The target was ornithine aminotransferase from Bacteroidota, possibly a single domain of it.

Target sequence: MKTDTALQLDVQKAILWEPLLDEAEIGVTVKNGVVTLSGYVDNYVKKLEAENATKRVIGVRALAENIKVKFASSFSRTDAEIADEVLVALKRNWSIPSEKISVKVEDGWVTLDGELTWNYQKEAAQHAVHYFVGVKGVDNNIRIKSGRNDAIEKKDIEHALKRSTIDDSNIKVSVSDNVVTLSGTVDSWYQKGEAGRITWNTPGVSHVKNDLDIDYEIDFG

Starting minibinder: GPPFMISDEEVKNTDPEKLKNLSQEEKTQYARGFNQAMLFSKDEEVYKKAKKLAKQLLKELIKENKLIPVFLAYSVGDNIVREVIKELR

Modelled complex:
Amino acid sequence: MKTDTALQLDVQKAILWEPLLDEAEIGVTVKNGVVTLSGYVDNYVKKLEAENATKRVIGVRALAENIKVKFASSFSRTDAEIADEVLVALKRNWSIPSEKISVKVEDGWVTLDGELTWNYQKEAAQHAVHYFVGVKGVDNNIRIKSGRNDAIEKKDIEHALKRSTIDDSNIKVSVSDNVVTLSGTVDSWYQKGEAGRITWNTPGVSHVKNDLDIDYEIDFG
Amino acid sequence: GPPFMISDEEVKNTDPEKLKNLSQEEKTQYARGFNQAMLFSKDEEVYKKAKKLAKQLLKELIKENKLIPVFLAYSVGDNIVREVIKELR
């Protein structure tokens, strides 16, 4: 069982060990396994890094993210300017086949559409958009169309999960056609997310239903 | 560039020294492919070698101080990037 105080220390330590967050002033408070991050960072990447570091900590039930990005200057941006910068960012990221992605921006809300082969490409596209000031949110509608020549066996997914850093002891995998469902429990947001990512990257997978629950132990005096 | 998942035969035949001359883009693509081979190969020898090769490439990429760990986590795999960062501390 992990107390709110112990969880706070674990989160603070996780953030401290991240190289990009050196000298960042990030406040951490915890109540009933809900972590609130606050403070200022000088770019959006640092905000994402703090969030990801927190999600890796065992016992985090939920994250209230209140970190603000503080620039040397503020720029007002139109939707067209945001769209142009997003397209440039996608093109610069050689892990992303940017020509297969279409971008729509309405009132600072970015929508990504397209068809990609691998889920890591879809995730990379979403995270590239998170680099930009002025983006209010991202709706990632990119579809995954993997090769249909690969038969999906649940044993292959179970094997990959065991070889990862995930505690897969309470994860149940079921496969129907090219759709994989993950159910059961894990002990952190990181484990839930990583199990989903590994499953999405399995040859032949077209969809993943990530129904994993995060099992917390909360110390109530 | 290499495929998303590098075959067992290619893993077995890979010379670690030849990986050192690759561009940053190529090193990242190979690290991704070896990480996928590590996760999905049914051959224990391939698993061990693919893991070693992926870690080698990631250590080189991080030491060159040009790619940040968040980018590598999304491009290669958070599972292996976290292990490498822990080993470099």

All structures and binding effects described here were predicted by computation, and none is an experimental finding.

The first variant edited the binder by E25R, R32Y and Q36T, and the predicted effect on binding was a large reduction. In the starting design these helix 3 residues had all touched the target: E25 lay against its W94, R32 hydrogen-bonded to S95 and rested on Y120, and Q36 hydrogen-bonded to the backbone of N201. The variant could not be placed reliably, and no single edit could be blamed.

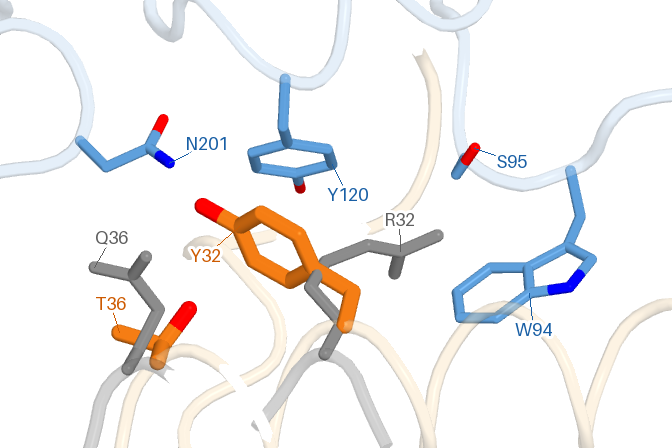
R32Y and Q36T near target W94, S95, Y120 and N201, with old side chains gray, new ones orange and target residues blue. Only one of the repeated predictions is pictured each time, with dashes for its possible hydrogen bonds; the text goes by what most predictions agree on, which may be fewer bonds.

With E25D, Y47H and R82K, binding was likely to be poorer than that of the starting design. Besides E25's contact, these edits put at risk Y47's packing against target R163 and R82's salt bridge to target E18. Lysine keeps arginine's charge but has less reach, which may have mattered, though the modelled pose was too uncertain to tell.

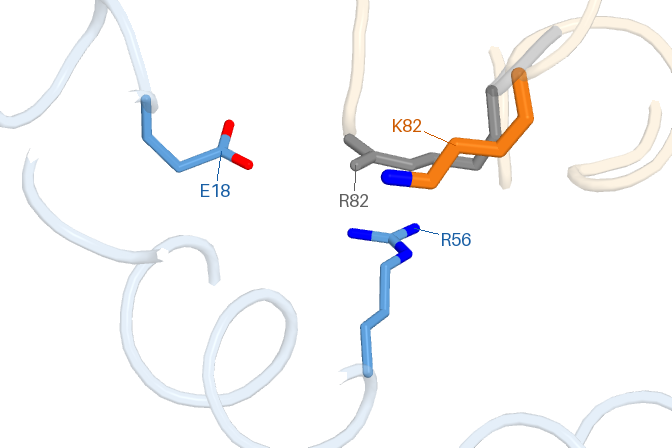
R82K beside target E18 and R56.

R32L alone loosened the binder's predicted hold, leaving no dependable pose. Leucine cannot make arginine's hydrogen bond to target S95, and it probably offered too little reach or flat surface against target Y120 to compensate.

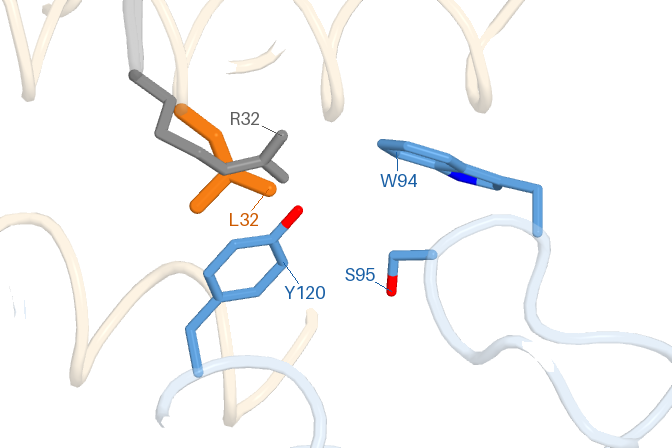
R32L with target W94, S95 and Y120.

Edited by Q36R, Y47F and D78E, the binder was expected to bind far less strongly. D78, in helix 6, had formed a salt bridge with target R56 and a hydrogen bond with Y190, close to the like-charged E194. A longer acid might fit that spot badly, but Q36's hydrogen-bonding amide and Y47's hydroxyl were also gone, and no clear pose emerged to separate the effects.

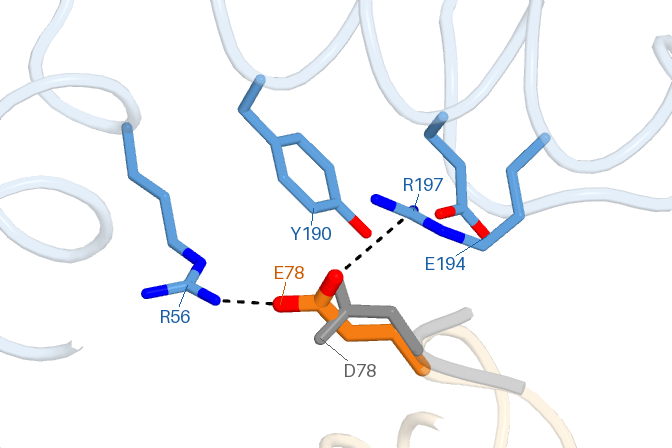
D78E among target R56, Y190, E194 and R197.

For E83K, the computed effect on binding was null. E83 had no stable contact, and the lysine only grazed target R163, suggesting that charge mattered little at this edge. Elsewhere, binder I68 met target V45, while binder N79 lost a backbone hydrogen bond to target E194. The starting design remained the best design so far.

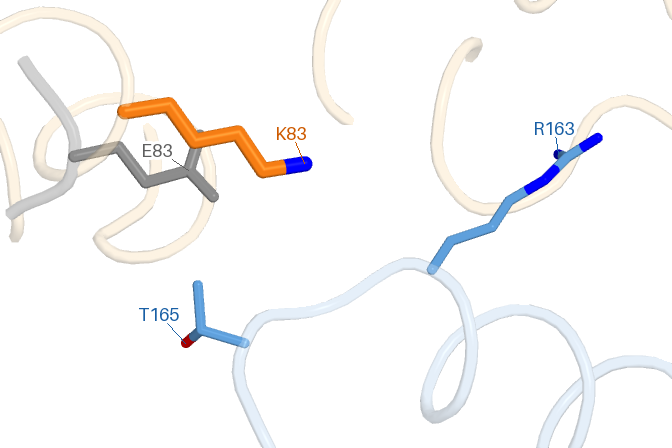
E83K near target R163 and T165.

The predicted effect of F4H, L39W and S41Q was a steep drop in binding. F4 had rested on target W118, Y120 and N201, L39 had fitted against A160, R163 and S164, and S41's backbone had hydrogen-bonded to R163. Tryptophan may have been too bulky for leucine's place, but that was only one possibility for a variant with no trustworthy pose.

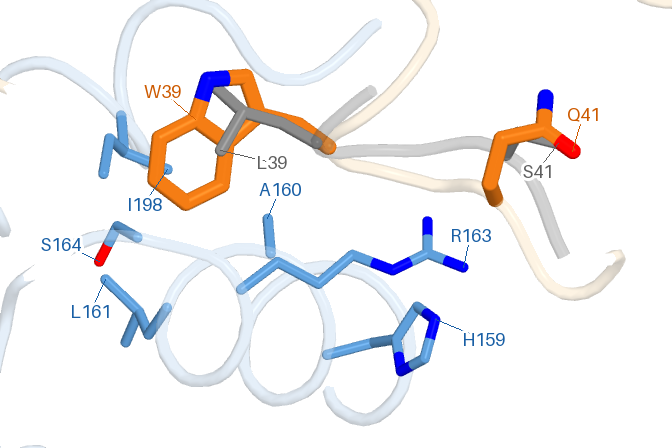
L39W and S41Q, laid onto the earlier design's pose, near target H159, A160, R163 and S164.

With E25D, R32F and P69I, binding was likely to be better, and this variant became the best design so far. F32 gave up arginine's hydrogen bond but spread across target W118, Y120 and N201, while binder F4 withdrew from the latter two. A flat ring plausibly suited this aromatic patch better than leucine had. D25 moved from target W94 to S95, and I69 brushed target P19, where proline had made no lasting contact. The gain belonged to the edits as a group.

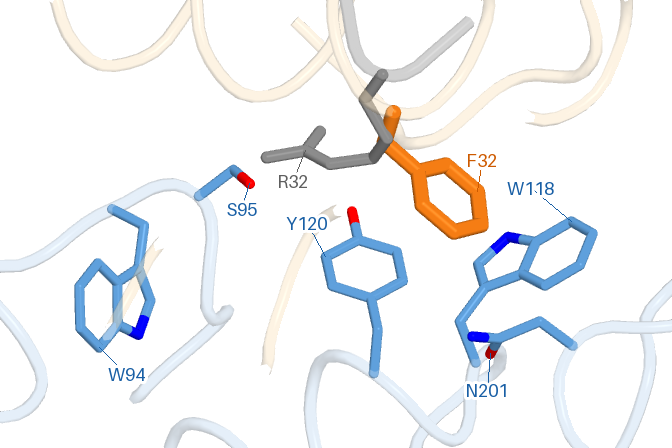
R32F with target S95, W118, Y120 and N201.

Next came Q24N, D78P and N79L, which greatly weakened the predicted hold and left the pose unresolved. Q24 had no regular partner, but D78 had paired with target R56, and N79 had hydrogen-bonded to target T165 and Y190. Neither replacement side chain in helix 6 could make such bonds, and proline may also have disturbed the backbone.

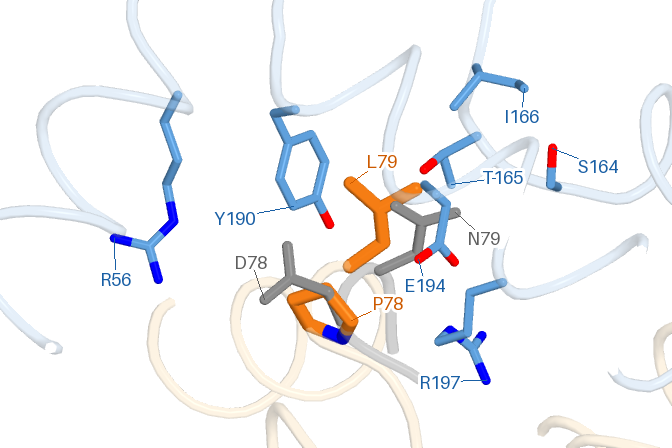
D78P and N79L near target R56, T165, Y190 and E194.

Carrying L67M, R82L and R89Q, the binder was expected to bind less strongly. R82 had formed salt bridges with target E18 and E49, whereas L82 merely skimmed R56. Q89 lost arginine's packing and hydrogen bond with target W17, and M67, like leucine, made only light contact. Losing the arginines' interactions seemed the likeliest cause, although neither edit was tested alone.

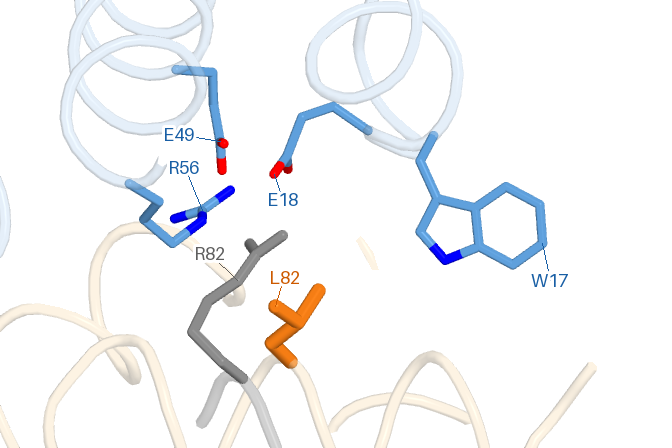
R82L with target W17, E18, E49 and R56.

F40T, F71M and D78L were rated strongly unfavorable for predicted binding, with no credible pose. F40 had covered target D156, A160, T202 and P203, a surface too broad for threonine. F71 had leaned on target W94, and D78L again removed the charge facing target R56. Any of these changes could have contributed.

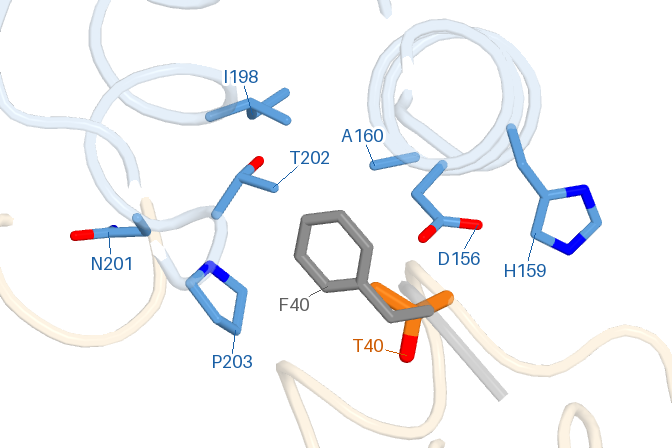
F40T near target D156, A160, T202 and P203.

Judged against the best design so far, D25N was neutral for computed binding and was not kept. Swapping the acid for an amide shifted this residue from target S95 to W94, while binder F71 moved from W94 to H127. The negative charge appeared dispensable at this stage.

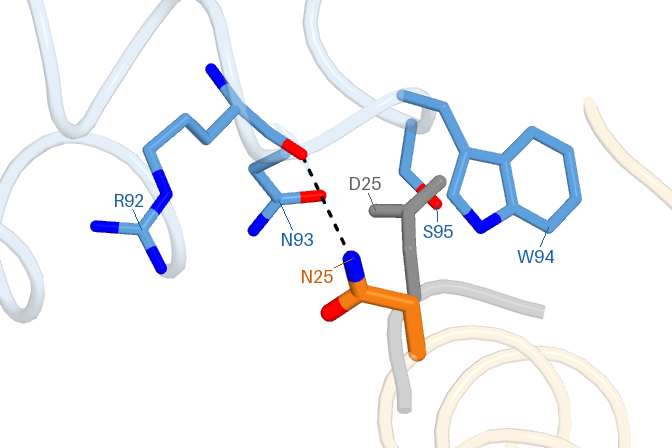
D25N beside target W94 and S95.

With Q36D alone, binding was likely to be much poorer, and the binder's placement became uncertain. Glutamine's amide can donate a hydrogen bond to the backbone of target N201, whereas aspartate is shorter, negatively charged and normally cannot donate. This single edit suggested that the bond was an important anchor.

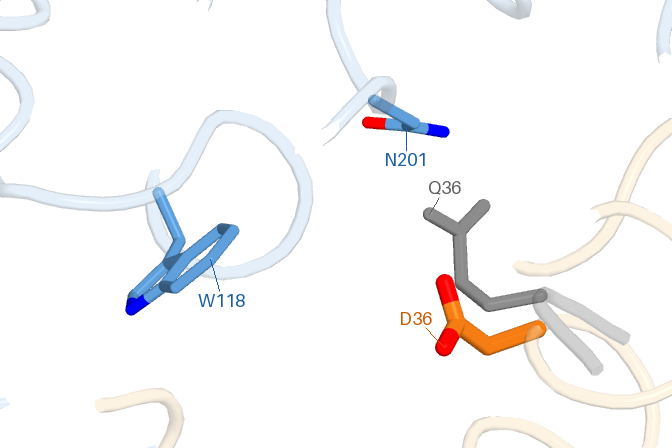
Q36D with target W118 and N201.

F71T left the predicted hold neither tighter nor looser, and it was dropped. Threonine lost the ring's contact with target W94 and found no replacement, and binder R82 lost its salt bridge to target E49. That this cost so little implied that phenylalanine had been contributing little.

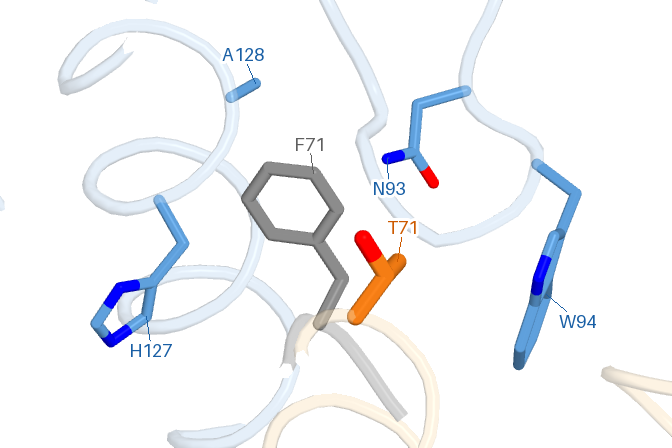
F71T near target W94, H127 and A128.

Edited by T28V, A54I and S75I, the binder was expected to bind more strongly, making this the best design so far. I75 kept serine's contact with target Y120 and added a backbone hydrogen bond to R197, while binder Q36 and L39 settled against target N201. V28 lost threonine's faint contact with target W94, and position 54 had no steady contact before or after. A larger nonpolar side chain against Y120 was a plausible benefit, but it was not isolated.

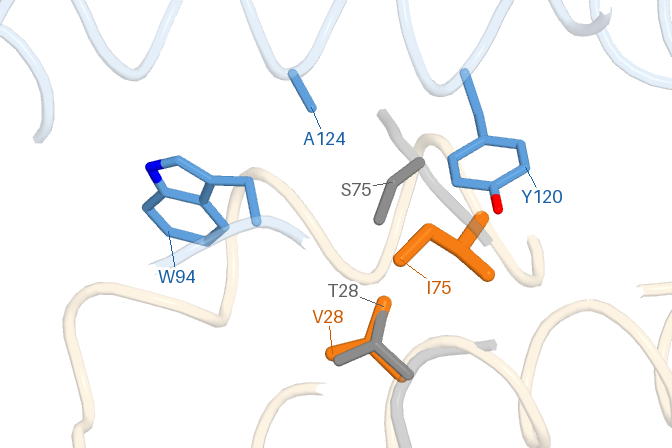
S75I and T28V with target W94, Y120 and A124.

The computed effect of E9D, L67A and N79W was negligible, so none was kept. Position 9 stayed clear of the target, and A67 gave up most of leucine's packing on target L20 and Y131. W79 lay against target T165 and hydrogen-bonded through its backbone to Y190, both of which asparagine had by then only grazed. Gains and losses may have cancelled.

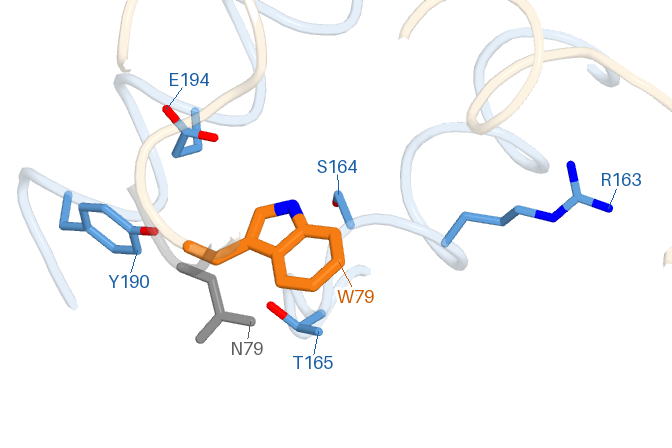
N79W near target T165, Y190 and E194.

The predicted effect of N79S was neutral, and asparagine stayed. Serine touched target T165 and Y190 just as lightly. Since both a small and a large residue had now been tolerated, position 79 appeared undemanding.

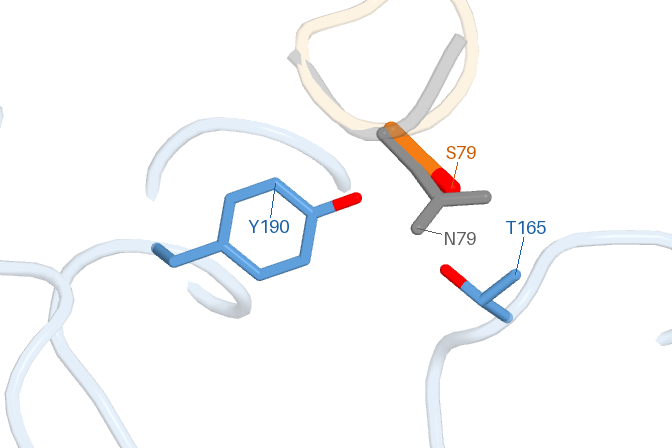
N79S beside target T165 and Y190.

With F71V, binding was likely to be far better, and the edit was kept. Phenylalanine had rested on target W94 and H127, whereas valine nestled among W94, Y120 and A124. On helix 3, binder Q24 gained hydrogen bonds to target S95 and the backbone of R92, and binder D25 gained a salt bridge to K91. The smaller side chain probably let the binder seat more snugly. Threonine is similar in size but had not helped in an earlier design, so nonpolar character may have mattered too.

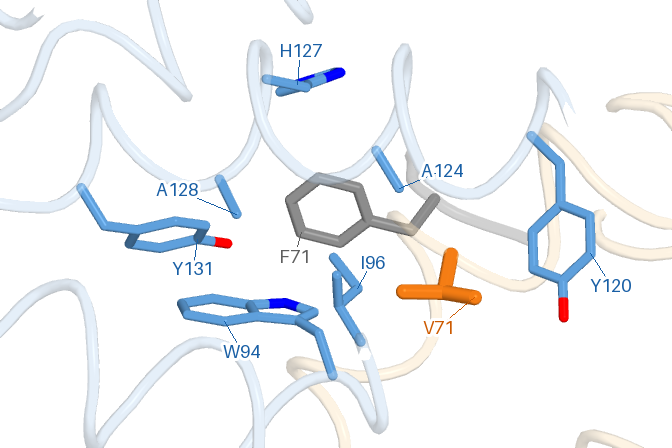
F71V among target W94, Y120, A124 and H127.

That variant was the best overall, with a confidently modelled interface and far better predicted binding than the start. It carried E25D, T28V, R32F, A54I, P69I, F71V and S75I.

Final sequence: GPPFMISDEEVKNTDPEKLKNLSQDEKVQYAFGFNQAMLFSKDEEVYKKAKKLIKQLLKELIKENKLIIVVLAYIVGDNIVREVIKELR

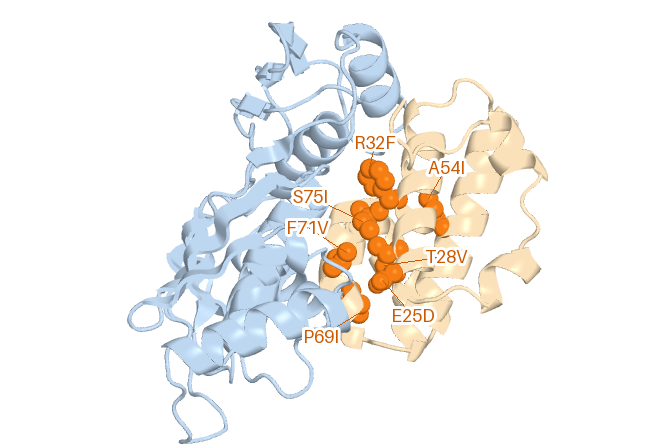
The final complex, with the target pale blue, the binder pale orange and side chains that differ from the start as orange spheres.

For this target, the predictions favored nonpolar packing on the aromatic surface formed by W94, W118 and Y120, surrounded by polar anchors. The clearest evidence came from single edits to the binder: position 71 preferred a small hydrophobic valine, position 36 preferred glutamine over aspartate against the target's N201 backbone, and position 32 was poorly served by leucine. Combined edits supported phenylalanine at 32 and isoleucine at 75, both against target Y120.

Less directly, the predictions favored keeping binder L39 and F40 against the target's stretch from I198 to P203, Y47 against R163, D78 paired with R56, R82 paired with E18, and R89 on W17. Binder positions 79 and 83 looked tolerant. The changes to avoid were an aspartate at 36, leucine at 32 and a bulky ring at 71, and, more tentatively, shrinking F40, replacing D78 or removing the arginines at 82 and 89.